# Side-chain chemistry of a minibinder against a bacterial PIN domain

A largely helical protein surface that mixes aromatic and aliphatic side chains with charged ones poses a problem of both fit and solvation. A binder must cover the nonpolar groups without crowding them, and it must either pair with the charges or leave them in water. The target here is a bacterial PIN domain-containing protein, and the binder has 86 residues.

Target sequence: MKRIYLDSNILIAHYSLDRVEEAKKKIVENALAVFAELKDIQLCTSMWAVTEMVNILVSRKKIDRGAVAEIESQLVSERRLKNLKIHFVEVSPQKDYDFAEFFYHVKQGILKYHSGVGDVIHSVIMKNNSIAYILTFDEKDDFKQIPDLTVLHPKDIKIDE

Starting binder sequence: MDESELYKEIIETLKEIIDAMMKKAEKRGMSEDSIKKFEELRKKLDNGDPNDPGSLWEIFIQIILVFDNSYYDDDDDDDIDLRRLR

Predicted complex (target, then binder):
């Protein structure tokens, strides 16, 4: 089972109604259609990715708070993108002591890497859940400096011949 | 007790995270509103309830959201065309 973590920008593109995101939405929809034909794939995300999506939609894209709340509620309750099930992983799947370890690793990532802080948080969540693949539009080198991650761009998702 | 020691460790780590994020935000030009919000969150850490670690998670989320809002040029969908957002 190959587990693929969805970055918040995948969620944003899927739910967006604005013209700037329309091309990204089509790219995401094509990638999801390919994933629907594959058998040993599990799509994953986290409440961090959902929180990041909500913040971007409200604070940056200025979308109505009620509309964003409906998007969030739909995603969290249905746990699907179109017809594909999304598995929500825990930030720290263990006891309370694991929160201290989680925050420590986030701090270390912030200090060590030039990546964005949100990307560091995604990487720590992924490592805590043994997920090595991230689907993202991130064209900057943000994830390159984080070891043991494989970055998949949705435009590159294709059915093997 | 062990939970009290764990709580102190988390508080110190969150303060270090705030400091690291403020340092990153200063490179991009941090607003006075963002500075005020970070200082408020730092004070909340000093007044937290050791028996309610869930409140620390909420403070952590707020720290990240303040940083994201102060850091417009580094949003996570790449700055393909920030001029179109204006």
């Amino acid at each position: 089972m190959k587990r693929i973590y969805l970055d918040s920008n995948i969620l944003i593109a899927h739910y967006s109604l604005d013209r700037v995101e329309e091309a990204k939405k089509k790219i995401v929809e094509n990638a999801l259609a390919v994933f629907a034909e594959l058998k040993d794939i599990q799509l994953c995300t986290s409440m961090w990715a959902v929180t990041e999506m909500v913040n971007i939609l409200v604070s940056r894209k200025k979308i109505d708070r009620g509309a964003v709340a409906e998007i969030e509620s739909q995603l969290v309750s249905e746990r699907r993108l179109k017809n594909l099930k999304i598995h929500f992983v825990e930030v720290s799947p263990q006891k309370d002591y694991d929160f201290a370890e989680f925050f420590y690793h986030v701090k270390q990532g912030i200090l060590k890497y030039h990546s964005g802080v949100g990307d560091v948080i995604h990487s720590v969540i992924m490592k805590n859940n043994s997920i090595a693949y991230i689907l993202t539009f991130d064209e900057k080198d943000d994830f390159k400096q984080i070891p043991d991650l494989t970055v998949l761009h949705p435009k590159d998702i294709k059915i093997d011949e | 007790m062990d939970e009290s020691e764990l709580y102190k460790e988390i508080i110190e780590t969150l303060k270090e995270i705030i400091d690291a994020m403020m340092k990153k935000a200063e490179k991009r030009g941090m607003s006075e509103d963002s500075i005020k919000k970070f200082e408020e969150l730092r004070k909340k850490l000093d007044n937290g309830d050791p028996n309610d670690p869930g409140s620390l998670w909420e403070i952590f989320i707020q720290i990240i959201l303040v940083f994201d809002n102060s850091y417009y040029d580094d949003d996570d969908d790449d700055d393909i065309d920030l001029r179109r957002l204006r």

All structures and outcomes are computed, and none has been confirmed by experiment. Each design makes one swap in the binder and is compared with the baseline, the best design up to that point. The starting binder has no reliably modelled position on the target.

## The loop after helix 3

The first design, Tyr72Asp, performs about the same as the starting sequence in silico. Neither the aromatic ring nor the carboxylate in this binder loop yields a dependable complex, so there are no contacts to interpret. Tyr72 stays.

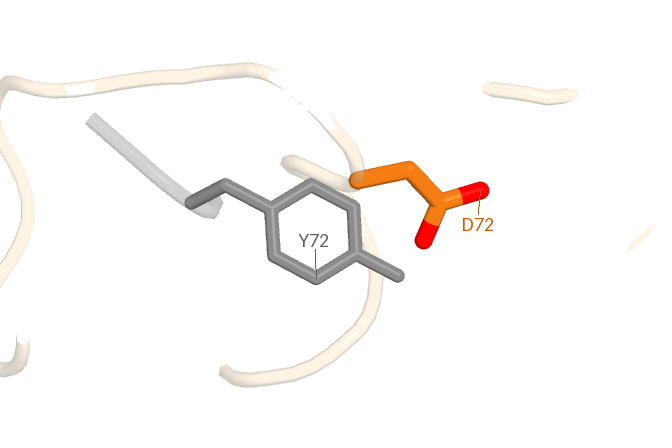
Tyr72Asp, with the old binder laid onto the new pose, shows the old side chain in gray and the new in orange; target residues, blue in these close-ups, are too distant to appear. These views use one predicted model apiece and draw its polar contacts as dashes; the description keeps to bonds found in a majority of the models.

## Helix 1 and the target's Phe103

Ile10Ala is favored by the calculation and becomes the baseline. A defined complex now emerges, with the methyl group of binder Ala10 resting against target Ala100 and Phe103. The bulkier isoleucine plausibly keeps the two helices from approaching closely.

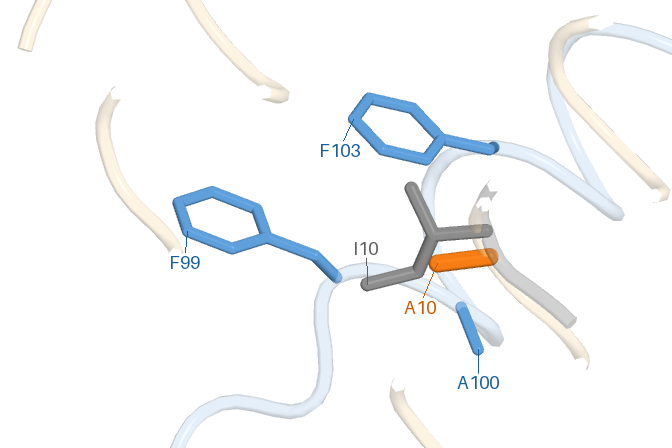
Ile10Ala is shown with target Phe99, Ala100 and Phe103.

Ile17Leu underperforms in silico and is dropped. In helix 1, isoleucine lies against both Phe103 and Lys107 of the target, whereas leucine reaches only the lysine. Binder Glu16 also loses its packing on Lys107, and binder Ile80 leaves target Asn55. Since the two side chains are isomers, the position of the branch probably matters.

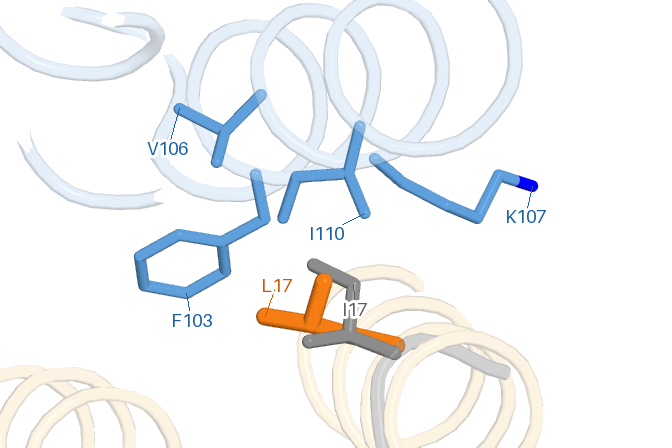
Ile17Leu is shown with target Phe103, Val106, Lys107 and Ile110.

With Leu14Phe, the modelled interface deteriorates sharply, and the swap is discarded. Binder Leu14 sits against target Phe103, but with phenylalanine the complex can no longer be placed with confidence. A rigid ring may be too large for the space beside the target's own ring.

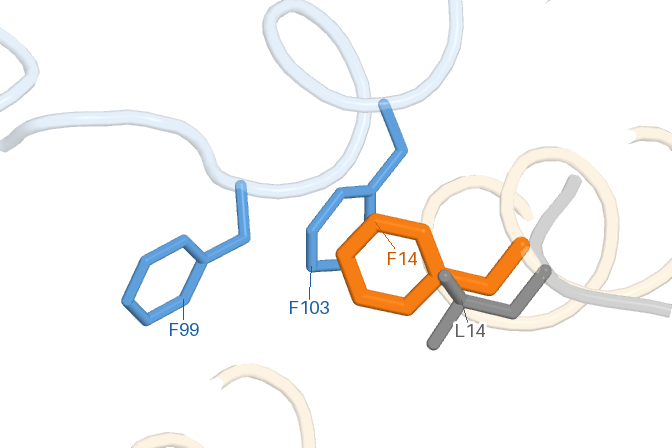
Leu14Phe, laid onto the earlier design's pose, is shown with target Phe99 and Phe103.

Ala10Thr is predicted to weaken binding, so alanine remains. Threonine still touches target Ala100 and Phe103, but the binder moves, and its Ile80 and Leu85 lose contact with target Asn55 and Thr51, respectively. Threonine and the original isoleucine both branch at the beta carbon, which suggests that this spot has little room near the backbone.

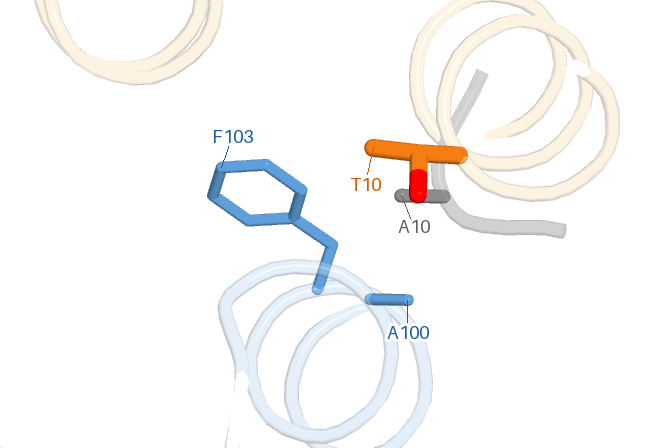
Ala10Thr is shown with target Ala100 and Phe103.

## The polar end of helix 3

The modelled interface improves with Asp68Glu, which is carried forward. The binder's aspartate only grazes target Asn55 and Arg60, while glutamate forms a salt bridge and a backbone hydrogen bond with Arg60. The charge is unchanged, so the extra methylene probably supplies useful reach.

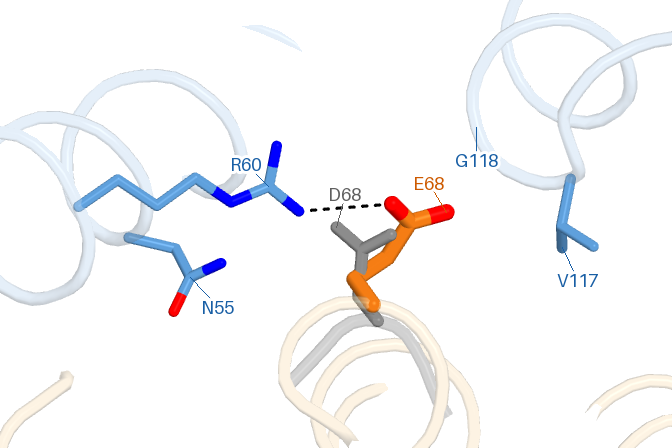
Asp68Glu is shown with target Asn55, Arg60, Val117 and Gly118.

Asn69Lys is strongly disfavored by the calculation and is not kept. Binder Asn69 forms a hydrogen bond with target Asn55, whereas lysine finds no stable partner. The Glu68 salt bridge disappears, as does the packing of binder Ala10 on target Phe103 and of binder Met21 on target Ile110. New hydrogen bonds from binder Lys24 to the target backbone at Ile110 and Tyr113 do not compensate. A short, neutral amide appears better suited here than a long cation.

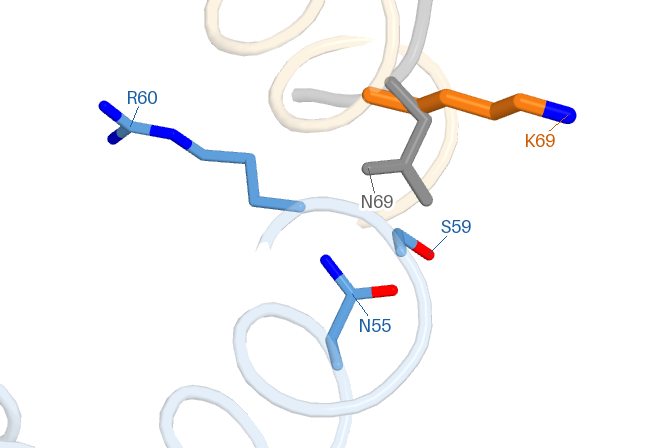
Asn69Lys is shown with target Asn55, Ser59 and Arg60.

## The middle of helix 1

Thr13Glu outperforms the baseline in silico and replaces it. Binder Thr13 packs against target Phe103 and Lys107. Glutamate retains the Phe103 contact, adds target Tyr104 and forms a salt bridge with Lys107. The binder repositions and its Trp57 leaves Phe103, but the net gain is consistent with a side chain that offers methylenes to the rings and a carboxylate to the lysine.

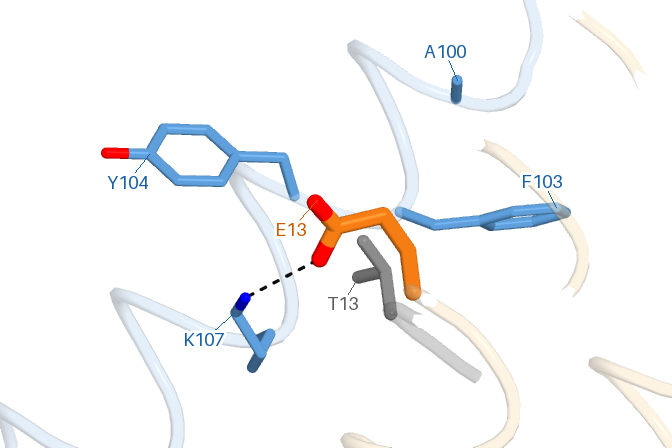
Thr13Glu is shown with target Ala100, Phe103, Tyr104 and Lys107.

## Helix 3 and the residues beyond it

Phe67Val is predicted to weaken binding greatly, and phenylalanine is retained. The binder's ring covers target Val117, which the shorter valine apparently cannot reach. Binder Leu56 also loses target Phe103, and binder Glu68 comes near the like-charged target Glu52. Binder Lys24 gains a hydrogen bond to the backbone of target Ile110, and binder Ile61 meets target Thr51, without offsetting these changes.

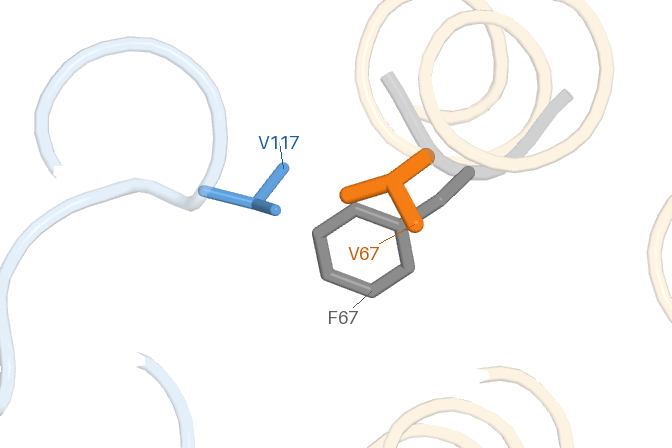
Phe67Val is shown with target Val117.

The calculation is essentially indifferent to Asp74Glu, leaving the baseline as it is. Neither acid in this binder loop holds a lasting contact with the target. Binder Trp57 regains target Phe103, with no evident benefit.

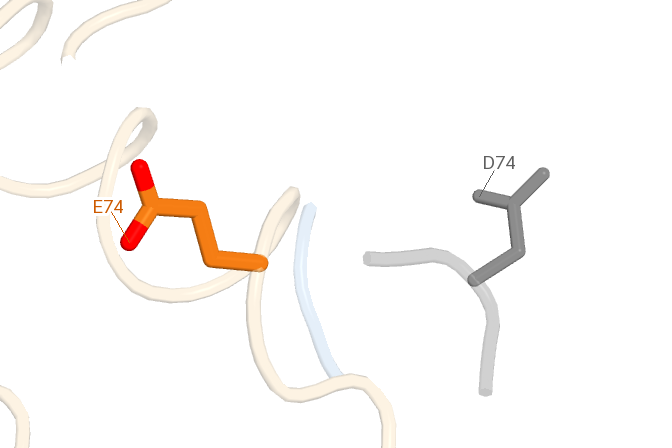
Asp74Glu, with the old binder laid onto the new pose, has no target residue near enough to be drawn.

Glu68Arg underperforms by a wide margin in silico and is set aside. In the current baseline, binder Glu68 has a backbone hydrogen bond with target Arg60. Arginine instead packs against target Glu52 and forms a salt bridge with it. The binder shifts, its Leu56 leaves target Phe103, and its Lys24 bonds to the backbone of target Ile110. A cation near Arg60 may be unfavorable, and the new ion pair may come at the expense of packing elsewhere.

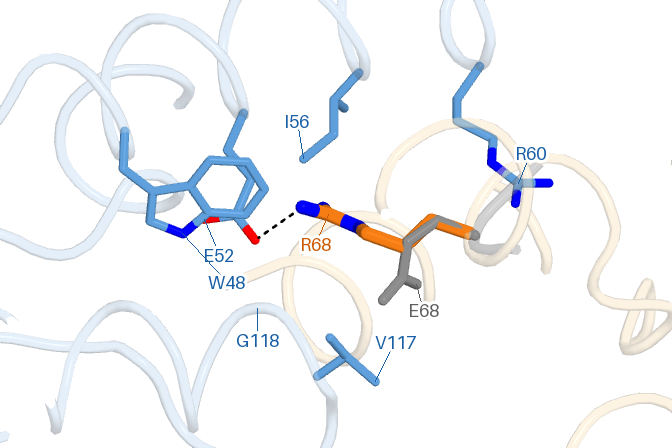
Glu68Arg is shown with target Trp48, Glu52, Ile56, Arg60, Val117 and Gly118.

## The edges and center of the interface

Leu85Tyr leaves predicted binding about unchanged and is not adopted. In this baseline, Leu85 of binder helix 4 no longer has a persistent target contact. Tyrosine gains none, although the binder's placement changes.

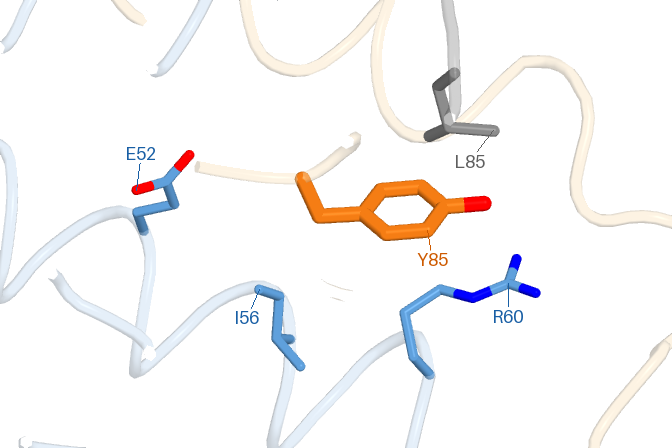
Leu85Tyr, with the old binder laid onto the new pose, is shown with target Glu52, Ile56 and Arg60.

The calculation favors Ala20Ile, which joins the baseline. Alanine in helix 1 only brushes target Ile110 and Leu111, whereas isoleucine packs against target Lys107 and Leu111 as the binder resettles. The larger side chain probably fills open space beside the leucine and the lysine's hydrocarbon stem. The same helix thus seems to need bulk at position 20 and very little at position 10.

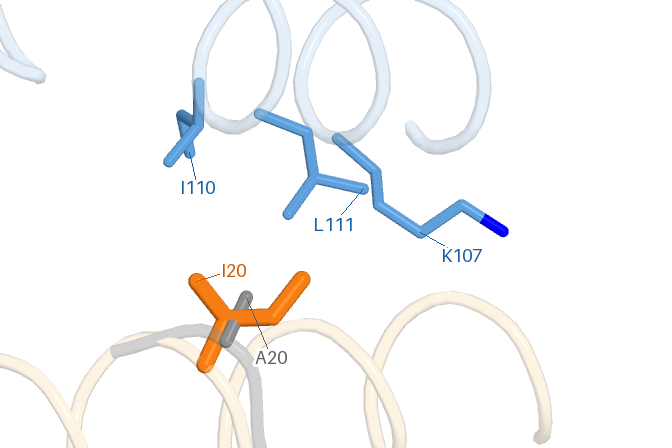
Ala20Ile is shown with target Lys107, Ile110 and Leu111.

Leu85Phe performs on a par with the baseline in silico, so leucine stays. The pose moves, but neither side chain engages the target consistently. As with tyrosine, an aromatic ring seems to offer little without a surface to rest on.

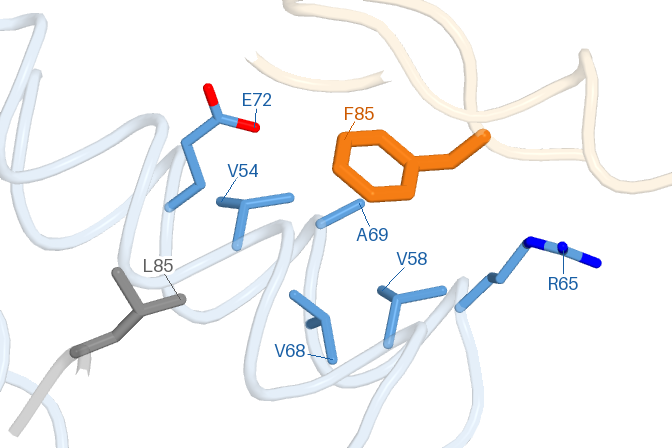
Leu85Phe, with the old binder laid onto the new pose, is shown with target Val54, Val58, Arg65, Val68, Ala69 and Glu72.

Phe60Leu causes a large deterioration of the modelled interface and is rejected. Phe60 of binder helix 3 nestles among target Phe102, Phe103, Val106 and Ile121, of which leucine keeps only Phe103. The binder shifts, and its Phe67 loses target Val117. Filling this hydrophobic pocket appears to require the breadth of the ring.

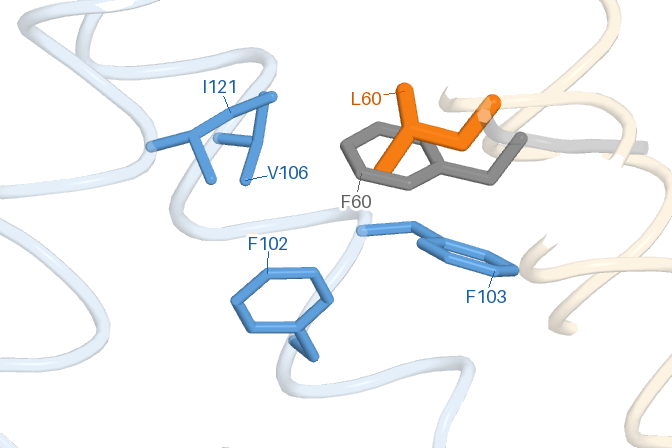
Phe60Leu is shown with target Phe102, Phe103, Val106 and Ile121.

## The assembled interface

The best design combines Ile10Ala, Thr13Glu, Ala20Ile and Asp68Glu. It far outperforms the starting binder in silico, and its interface is predicted with confidence.

Final binder sequence: MDESELYKEAIEELKEIIDIMMKKAEKRGMSEDSIKKFEELRKKLDNGDPNDPGSLWEIFIQIILVFENSYYDDDDDDDIDLRRLR

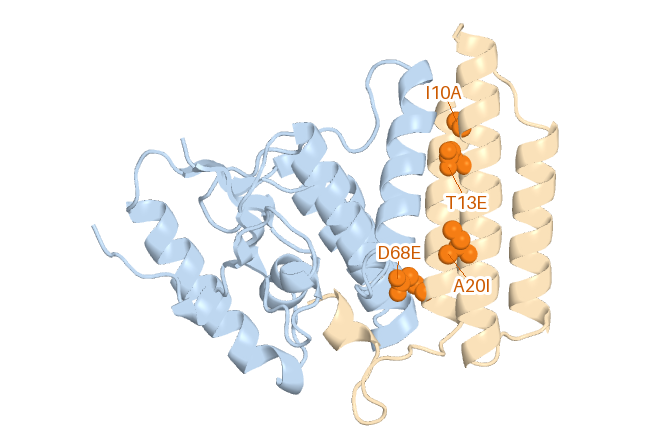
The final complex shows the target in pale blue, the binder in pale orange and the side chains that differ from the start as orange spheres.

The predictions favor a mainly hydrophobic interface carried by binder helices 1 and 3. Binder Ala10, Glu13, Leu14, Ile17, Leu56 and Phe60 surround target Phe103. The preferred side chains are a small one at 10, leucine at 14, isoleucine at 17 and 20, and aromatic rings at 60 and 67. Binder Met21, Trp57, Ile61 and Ile64 extend the modelled packing, although no swap tests them.

Among polar groups, the predictions favor glutamate at binder position 13, which joins Glu16 in pairing with target Lys107, and asparagine at 69, facing target Asn55. Glutamate is also preferred at 68, though it keeps no steady target contact in the final model. The calculations argue against beta branching at 10, leucine at 17, a ring at 14, smaller side chains at 60 or 67, and positive charge at 68 or 69. The swaps tried at 72, 74 and 85 make little predicted difference.